# Interface mutations in a minibinder against a Runella thioesterase

Target, a thioesterase from Runella: MEIVKDLIKDYPSYVEIPVQWGDMDAMQHVNNTVYLRYMESSRIRFFSDILRIGFAPDGVGAILAEIRCKYKFPLTYPDTVIVTSRIIPESWDEFSVQIQHLVVSKTYERVAAEGVARIVFYDYLNKQKAAIPDAIKTRLLMP

Starting binder: QNFNYTEEEFKYVAILFMLSRRGIEAGEAAKRRFMEDNGLSEAEFRAAADQALETVDPFEVWELVN

Modelled complex:
Amino acid sequence: MEIVKDLIKDYPSYVEIPVQWGDMDAMQHVNNTVYLRYMESSRIRFFSDILRIGFAPDGVGAILAEIRCKYKFPLTYPDTVIVTSRIIPESWDEFSVQIQHLVVSKTYERVAAEGVARIVFYDYLNKQKAAIPDAIKTRLLMP
Amino acid sequence: QNFNYTEEEFKYVAILFMLSRRGIEAGEAAKRRFMEDNGLSEAEFRAAADQALETVDPFEVWELVN
Repeated sequence: MEIVKDLIKDYPSYVEIPVQWGDMDAMQHVNNTVYLRYMESSRIRFFSDILRIGFAPDGVGAILAEIRCKYKFPLTYPDTVIVTSRIIPESWDEFSVQIQHLVVSKTYERVAAEGVARIVFYDYLNKQKAAIPDAIKTRLLMP
Repeated sequence: QNFNYTEEEFKYVAILFMLSRRGIEAGEAAKRRFMEDNGLSEAEFRAAADQALETVDPFEVWELVN
């Protein structure tokens, strides 16, 4: 699909998620908190497949410190969303990066939400922030 | 594209877009009639819908079609 492909062309990672009937609330569209769950799913895929960061608590992992969401179009059942992830260029510091997300409606072929997540790298063994390992920094620069 | 429609016309285009994308038969028929009455191709209708949704609030339009 050309429109959706164009919308997500700058994102190296995405997932497709069917909107469930139960994702909607009494207002009869997807509840605002569910959009964050969609973004989480994309972010997990991105860390696993692209950044190759594990989630085991025996080393350095990633923690969500902040997430912002801009809601641009209502989502309803039935639909399928394409949810993207990428590193925001020049957003990293010693301990953190920002991840940009789009939530795209396949039914409407439009961006329904934009999100920005700030991720802090954490050393679970020593219970403190961790510097981003050089190997991970290399992957961050290679989209 | 730069369509010179009123706010009410843009609301109507946004409604037609939402209903037709959902596959609602009455919405599809109304979209087809609007396109015929205005001499619009599918691509031109999509451009008008995109402009409409940048001009009017999609959440407000959703309330009108629900």

All structures and effects on binding below were computational predictions, not measurements.

## Contacts around target Phe73 and Arg110

Introduced into the starting binder, D50A+L53F lowered the predicted affinity. In binder helix 3, Asp50 had formed a salt bridge with target Arg110, which alanine only grazed, while Phe53 lay against target Phe73 and Arg110 as leucine had. Binder Arg21 gained contact with target Thr107, but binder Phe17 left Arg110, and binder Arg46 lost its hydrogen bond to the target Glu109 backbone. The missing charge pair was a plausible cause, though not an isolated one.

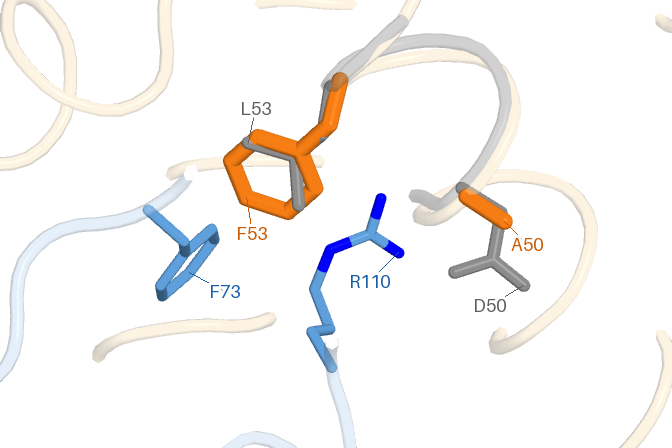
D50A+L53F beside target Phe73 and Arg110, with old side chains gray, new ones orange and target residues blue. In every panel, a dashed line is a polar contact in that particular model; some don't hold up in repeat predictions, and the text doesn't count them.

The predicted effect of F17I+F59M was to reduce binding sharply. Binder Phe17, in helix 1, had rested on target Tyr108 and Arg110, and binder Phe59, in helix 4, on target Tyr71, Phe73 and Pro74. The variant could not be placed reliably on the target. Both replacements were nonpolar, suggesting that at least one site needed the broad, flat surface of a ring.

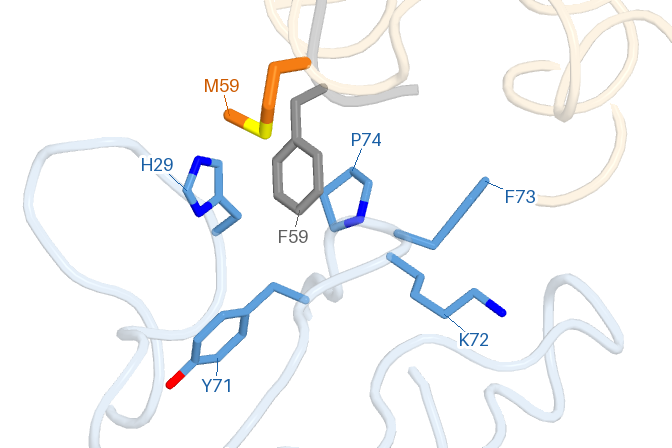
F59M, overlaid on the earlier design's pose, near target Tyr71, Phe73 and Pro74.

With R22N+R46H, interaction with the target was predicted to be strongly disfavoured. Binder Arg22 had hydrogen-bonded to target Tyr108, while binder Arg46 had touched target Ile3 and engaged both the charge and the backbone of target Glu109. Asparagine and histidine lack arginine's reach and dependable positive charge, which may explain why no well-defined complex emerged.

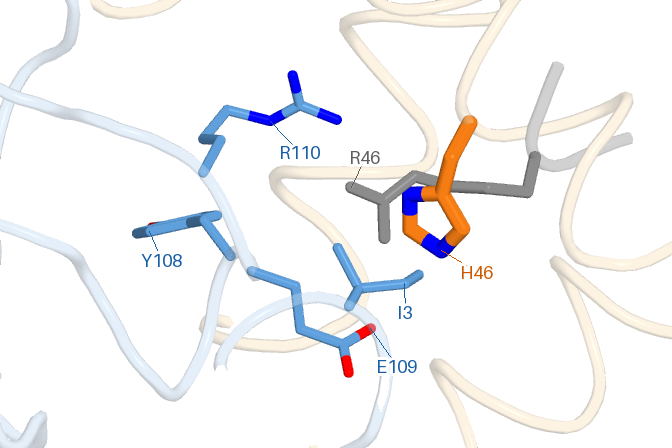
R46H with target Ile3, Tyr108, Glu109 and Arg110.

On its own, F59N severely compromised the computed affinity. The binder's ring packing against target Tyr71, Phe73 and Pro74 gave way to glancing contact with target His29 and Pro74, and binder Met18 and Pro58 also came away from Phe73. A small polar amide apparently could neither cover this largely nonpolar patch nor keep neighbouring side chains seated.

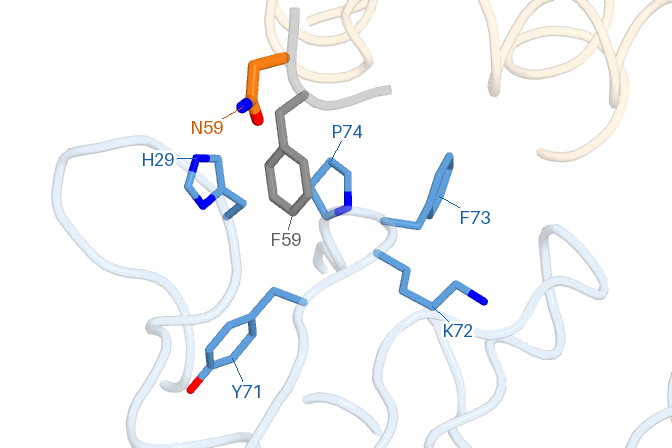
F59N facing target His29, Tyr71, Phe73 and Pro74.

## Binder helix 1 and position 59

F17M+M18L greatly weakened the modelled binding. These neighbours in binder helix 1 had shared target Tyr108, with Phe17 also reaching target Arg110 and Met18 reaching target Phe73. The variant's placement was too uncertain to reveal new contacts. Losing a ring, or exchanging flexible methionine for branched leucine, may have spoiled the fit despite preserving hydrophobicity.

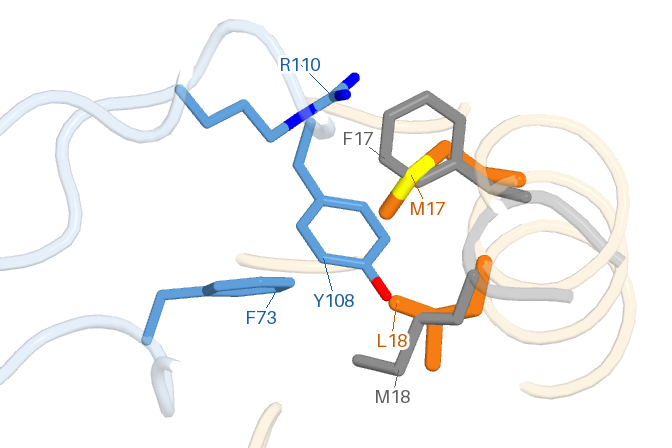
F17M+M18L beside target Phe73, Tyr108 and Arg110.

Under F59Y, the predicted interaction was favoured, and this variant replaced the starting design as the running best. Binder Tyr59 stayed against target Phe73 and Pro74 but exchanged contact with target Tyr71 for target His29. The gain plausibly came from retaining an aromatic face while extending the side chain toward the His29 loop.

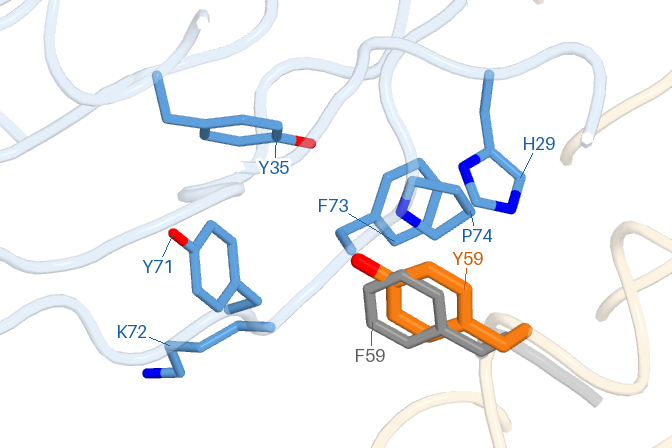
F59Y among target His29, Tyr71, Phe73 and Pro74.

Added to the Tyr59 binder, M18R+R22H gave a much poorer predicted affinity, with no dependable binding geometry. The first mutation put a charge where binder Met18 had lain against target Phe73 and Tyr108. The second shortened the binder side chain that had hydrogen-bonded to Tyr108. Either could have unsettled helix 1.

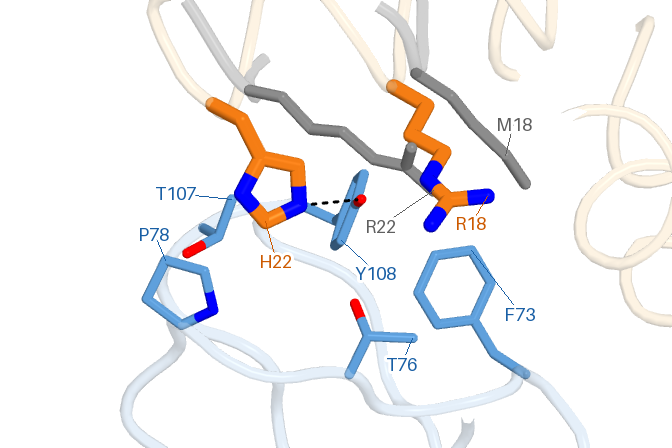
M18R+R22H near target Phe73, Thr107 and Tyr108.

The computed consequence of M18T+Y59R was a steep drop in binding, and the binder's position became uncertain. Binder Met18 and Tyr59 had both met target Phe73, from different helices. A short threonine and a charged arginine probably supplied too little nonpolar surface there, although their contributions could not be separated.

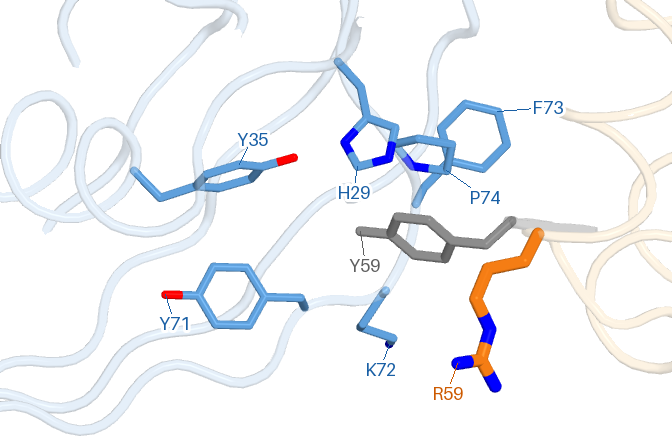
Y59R, superimposed on the earlier design's pose, with target His29, Phe73 and Pro74.

## Binder helices 3 and 4 and position 17

In the D50S+L53Y variant, association was predicted to be heavily disfavoured. Binder Ser50 replaced the salt bridge to target Arg110 with a hydrogen bond, and binder Tyr53 maintained contact with target Phe73 and Arg110. Binder Arg46 lost its bond to the target Glu109 backbone, as it had with D50A+L53F. A neutral partner may have been inadequate for Arg110, though the added hydroxyl at position 53 could also have been costly.

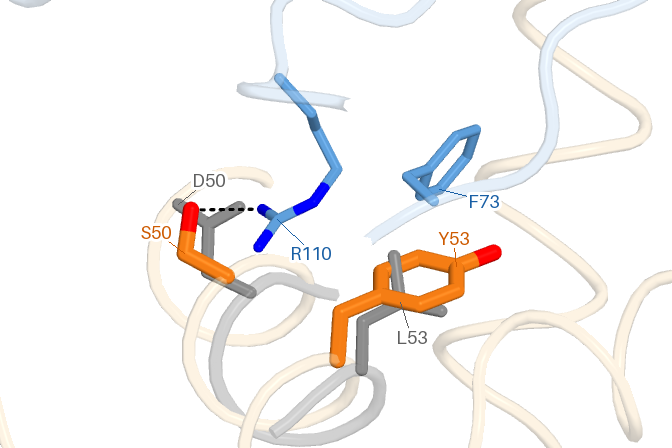
D50S+L53Y beside target Phe73 and Arg110.

Placed in binder helix 4, P58L+Y59N left the expected affinity badly compromised. Binder Pro58 had sat against target Phe73, whereas leucine merely brushed target Pro74. Binder Asn59 sustained none of the tyrosine's contacts with target His29, Phe73 and Pro74. Binder Phe17 and Met18 also parted from target Arg110 and Phe73, respectively, suggesting that helix 4 helped to position helix 1.

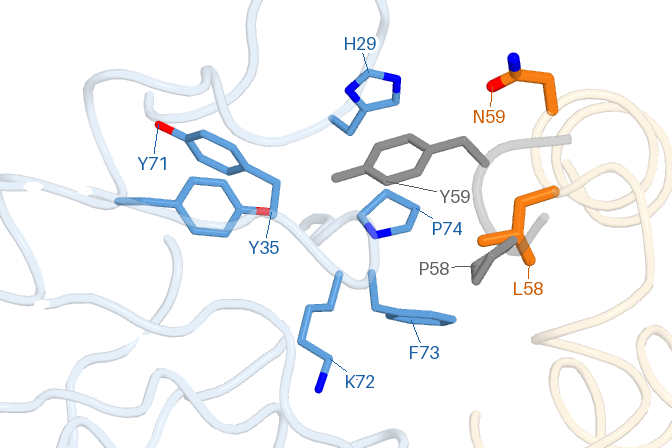
P58L+Y59N near target His29, Phe73 and Pro74.

F17Y+Y59T cut predicted binding substantially. Binder Tyr17 hydrogen-bonded to the target Tyr108 backbone in place of the earlier packing against Tyr108 and Arg110, and binder Arg22 lost its own bond to Tyr108. Binder Thr59 made no lasting contact with the target. The new hydrogen bond presumably could not offset the packing lost at both sites.

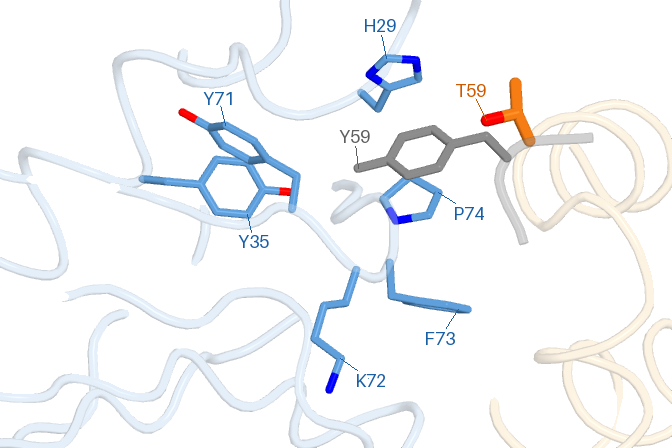
Y59T opposite target His29, Phe73 and Pro74.

With F17N+E54R, the modelled interaction was far less favourable, and no trustworthy arrangement of the complex was obtained. Binder Phe17 had covered target Tyr108 and Arg110, and Glu54 in binder helix 3 had formed a salt bridge with that arginine. Removing the ring while turning an attractive charge into a repulsive one could have undermined this region in both ways.

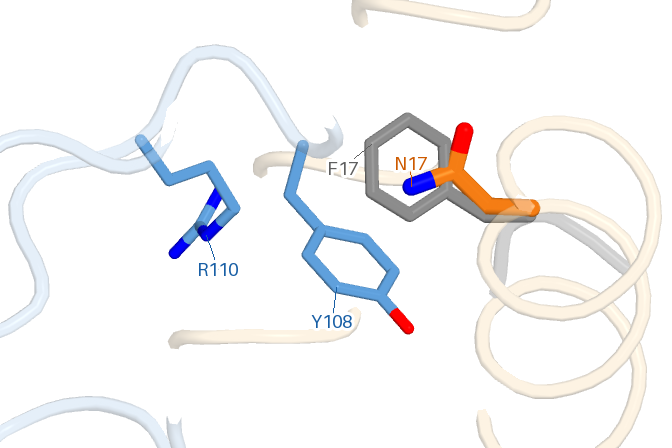
F17N, laid over the earlier design's pose, beside target Tyr108 and Arg110.

Introduced together, L53F+Y59W improved the predicted affinity, and both mutations entered the running best. Binder Trp59 reached target His29, Tyr71, Phe73 and Pro74, combining the partners of phenylalanine and tyrosine, while binder Phe53 kept leucine's contacts with target Phe73 and Arg110. The broader indole ring offered a likely explanation, but neither mutation was tested alone. The acceptance of Phe53 here also hinted that D50A had caused the earlier loss with D50A+L53F.

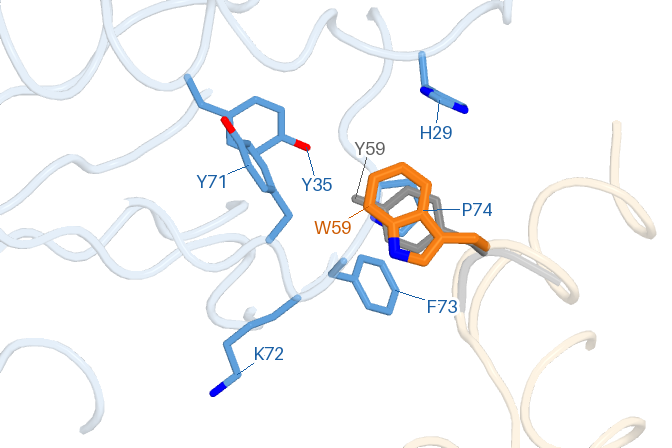
Y59W among target His29, Tyr71, Phe73 and Pro74.

Relative to this new running best, P58Y+W59V greatly reduced computed binding. Binder Tyr58 lay on target Pro74 instead of Phe73, and binder Val59 failed to hold the surface that tryptophan had covered. Binder Met18 lost target Phe73, and binder Arg46 lost a hydrogen bond to the target Tyr108 backbone. A ring at position 58 did not appear to substitute for one at 59.

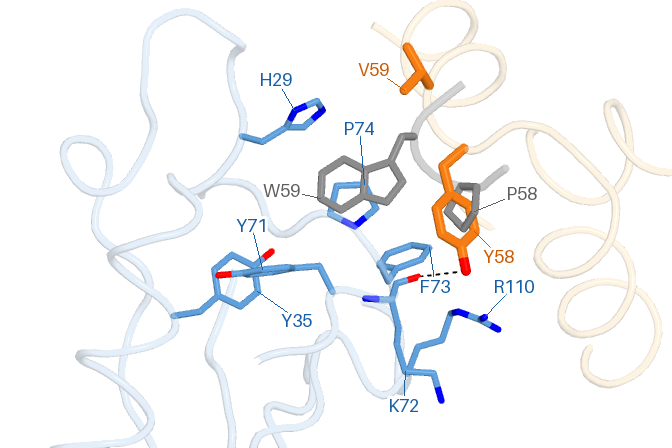
P58Y+W59V with target His29, Tyr71, Phe73 and Pro74.

## The target segment from Thr107 to Arg110

Under F17Y+R46M, interaction was expected to be strongly disfavoured. Binder Tyr17 retained contact with target Tyr108 and Arg110 and added a hydrogen bond to the Tyr108 backbone. Binder Met46, however, only skimmed target Ile3, giving up arginine's salt bridge with target Glu109 and its bonds to the backbones of Tyr108 and Glu109. Loss of this polar network seemed the likelier cause.

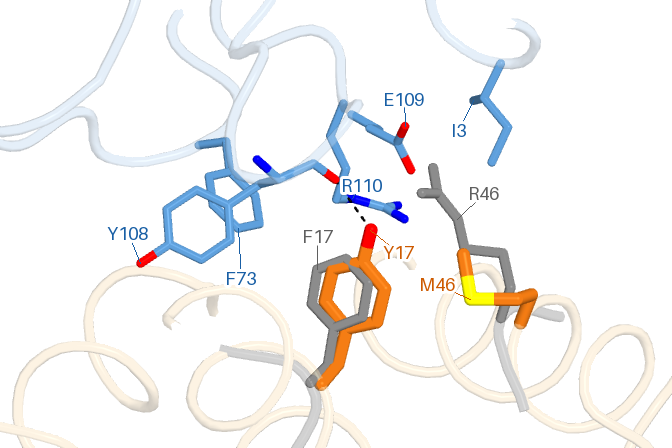
F17Y+R46M near target Ile3, Tyr108, Glu109 and Arg110.

Built into binder helix 1, M18L+R21F gave a far lower predicted affinity and left the binding mode unresolved. Binder Arg21 had run along target Thr107, Tyr108 and Glu109, bonding to the Thr107 backbone and pairing with the glutamate. Phenylalanine could supply neither polar interaction. Leucine may also have fitted target Phe73 and Tyr108 less well than binder Met18 had.

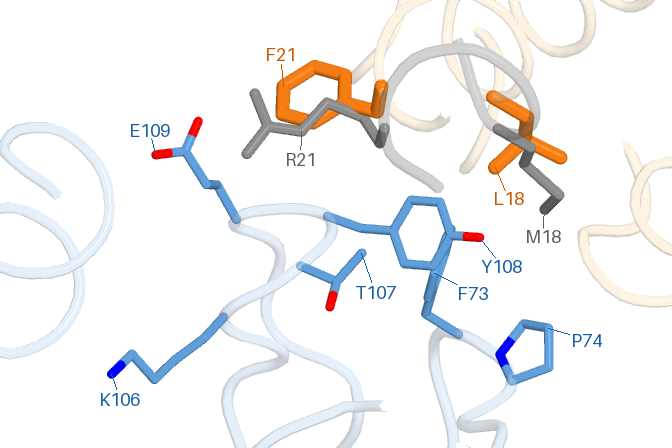
M18L+R21F beside target Phe73, Thr107, Tyr108 and Glu109.

R21I alone was enough to reduce modelled binding sharply. Binder Ile21 still touched target Tyr108 but lacked the hydrogen bond to target Thr107 and the salt bridge with target Glu109. Tyr108 also lost its packing with binder Arg22 and its backbone bond with binder Arg46. This single mutation suggested that the site required arginine's length and charged tip as well as nonpolar contact.

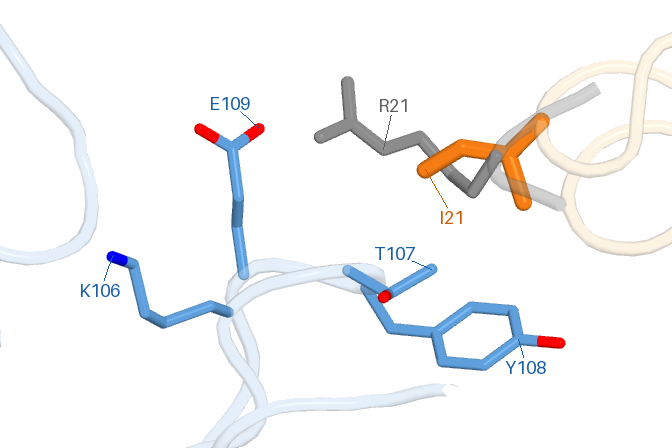
R21I alongside target Lys106, Thr107, Tyr108 and Glu109.

## The target loops around His29 and Pro74

With T55I+W62H, interaction was predicted to be favoured, and both mutations were carried into the running best. In binder helix 4, His62 preserved tryptophan's contacts with target His29, Pro74 and Thr76, and replaced packing against target Gln28 with a hydrogen bond to its backbone. A smaller, polar ring may have suited this loop. Binder position 55, in helix 3, had no persistent target contact before or after, although an indirect contribution remained possible.

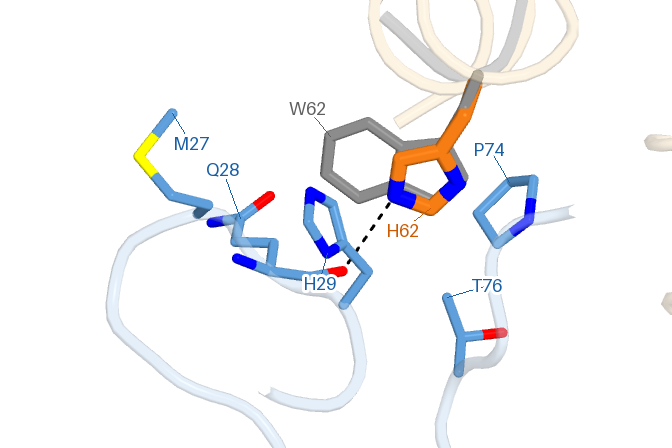
W62H among target Gln28, His29, Pro74 and Thr76.

Introduced into that design, F53Q+W59Y severely compromised the predicted affinity. Binder Gln53 left target Phe73 and hydrogen-bonded to target Arg110 and the Lys72 backbone, while binder Tyr59 lacked tryptophan's contacts with target Tyr71 and Lys72. Further hydrogen bonds joined binder Arg22 to target Tyr108 and the binder Ala49 backbone to Arg110, but binder Arg21, Arg22 and His62 lost packing against target Thr107, Tyr108 and Thr76, respectively. The added polar bonds apparently did not repay the lost packing.

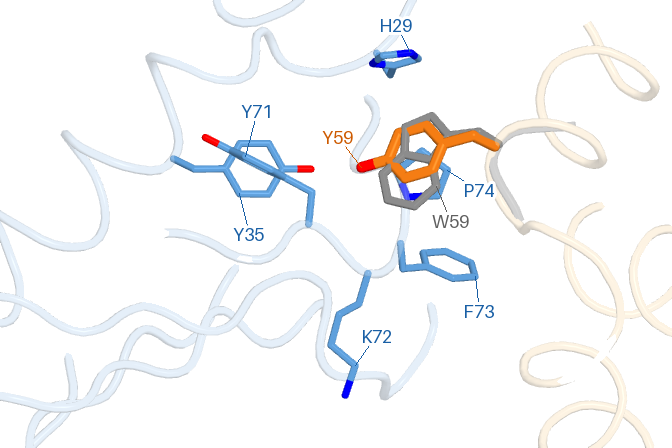
W59Y facing target His29, Tyr71, Lys72, Phe73 and Pro74.

## The interface as a whole

The best design overall carried L53F+T55I+F59W+W62H. It was predicted to bind far better than the starting binder, and its interface was modelled with confidence.

Final binder: QNFNYTEEEFKYVAILFMLSRRGIEAGEAAKRRFMEDNGLSEAEFRAAADQAFEIVDPWEVHELVN

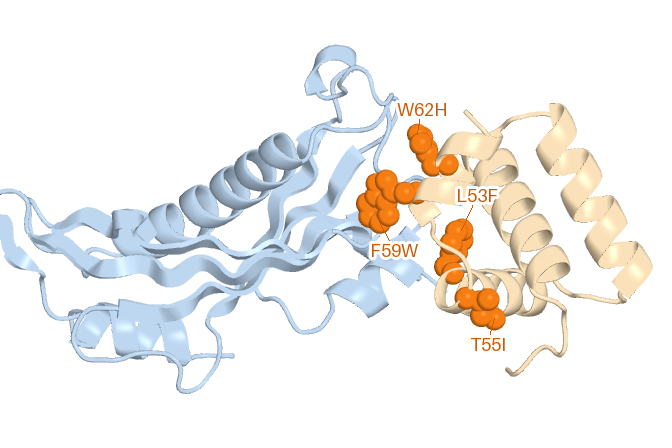
The final complex, with the target pale blue, the binder pale orange and side chains that differ from the start as orange spheres.

The predictions favoured a large aromatic side chain at binder position 59, spread over target His29, Tyr71, Lys72, Phe73 and Pro74. Tyrosine surpassed phenylalanine, and tryptophan did better still when accompanied by Phe53. Around target Phe73, the preferred binder residues were Met18, Pro58 and a nonpolar leucine or phenylalanine at 53. Binder His62, tested only together with Ile55, supplied a compact ring that could bond to the target Gln28 backbone. Binder Asn66 also bonded to Gln28 but was never varied.

Along target Thr107 to Arg110, the predictions favoured complementary charges supported by packing: binder Arg21 and Arg46 for target Glu109 and the nearby backbone, binder Asp50 for target Arg110, and binder Phe17 and Arg22 against target Tyr108. Of these, only Arg21 was tested by a single mutation. The changes to avoid, on this computed evidence, were non-aromatic residues at binder position 59, removal of the salt bridges, and new hydrogen bonds gained at the expense of packing around target Phe73.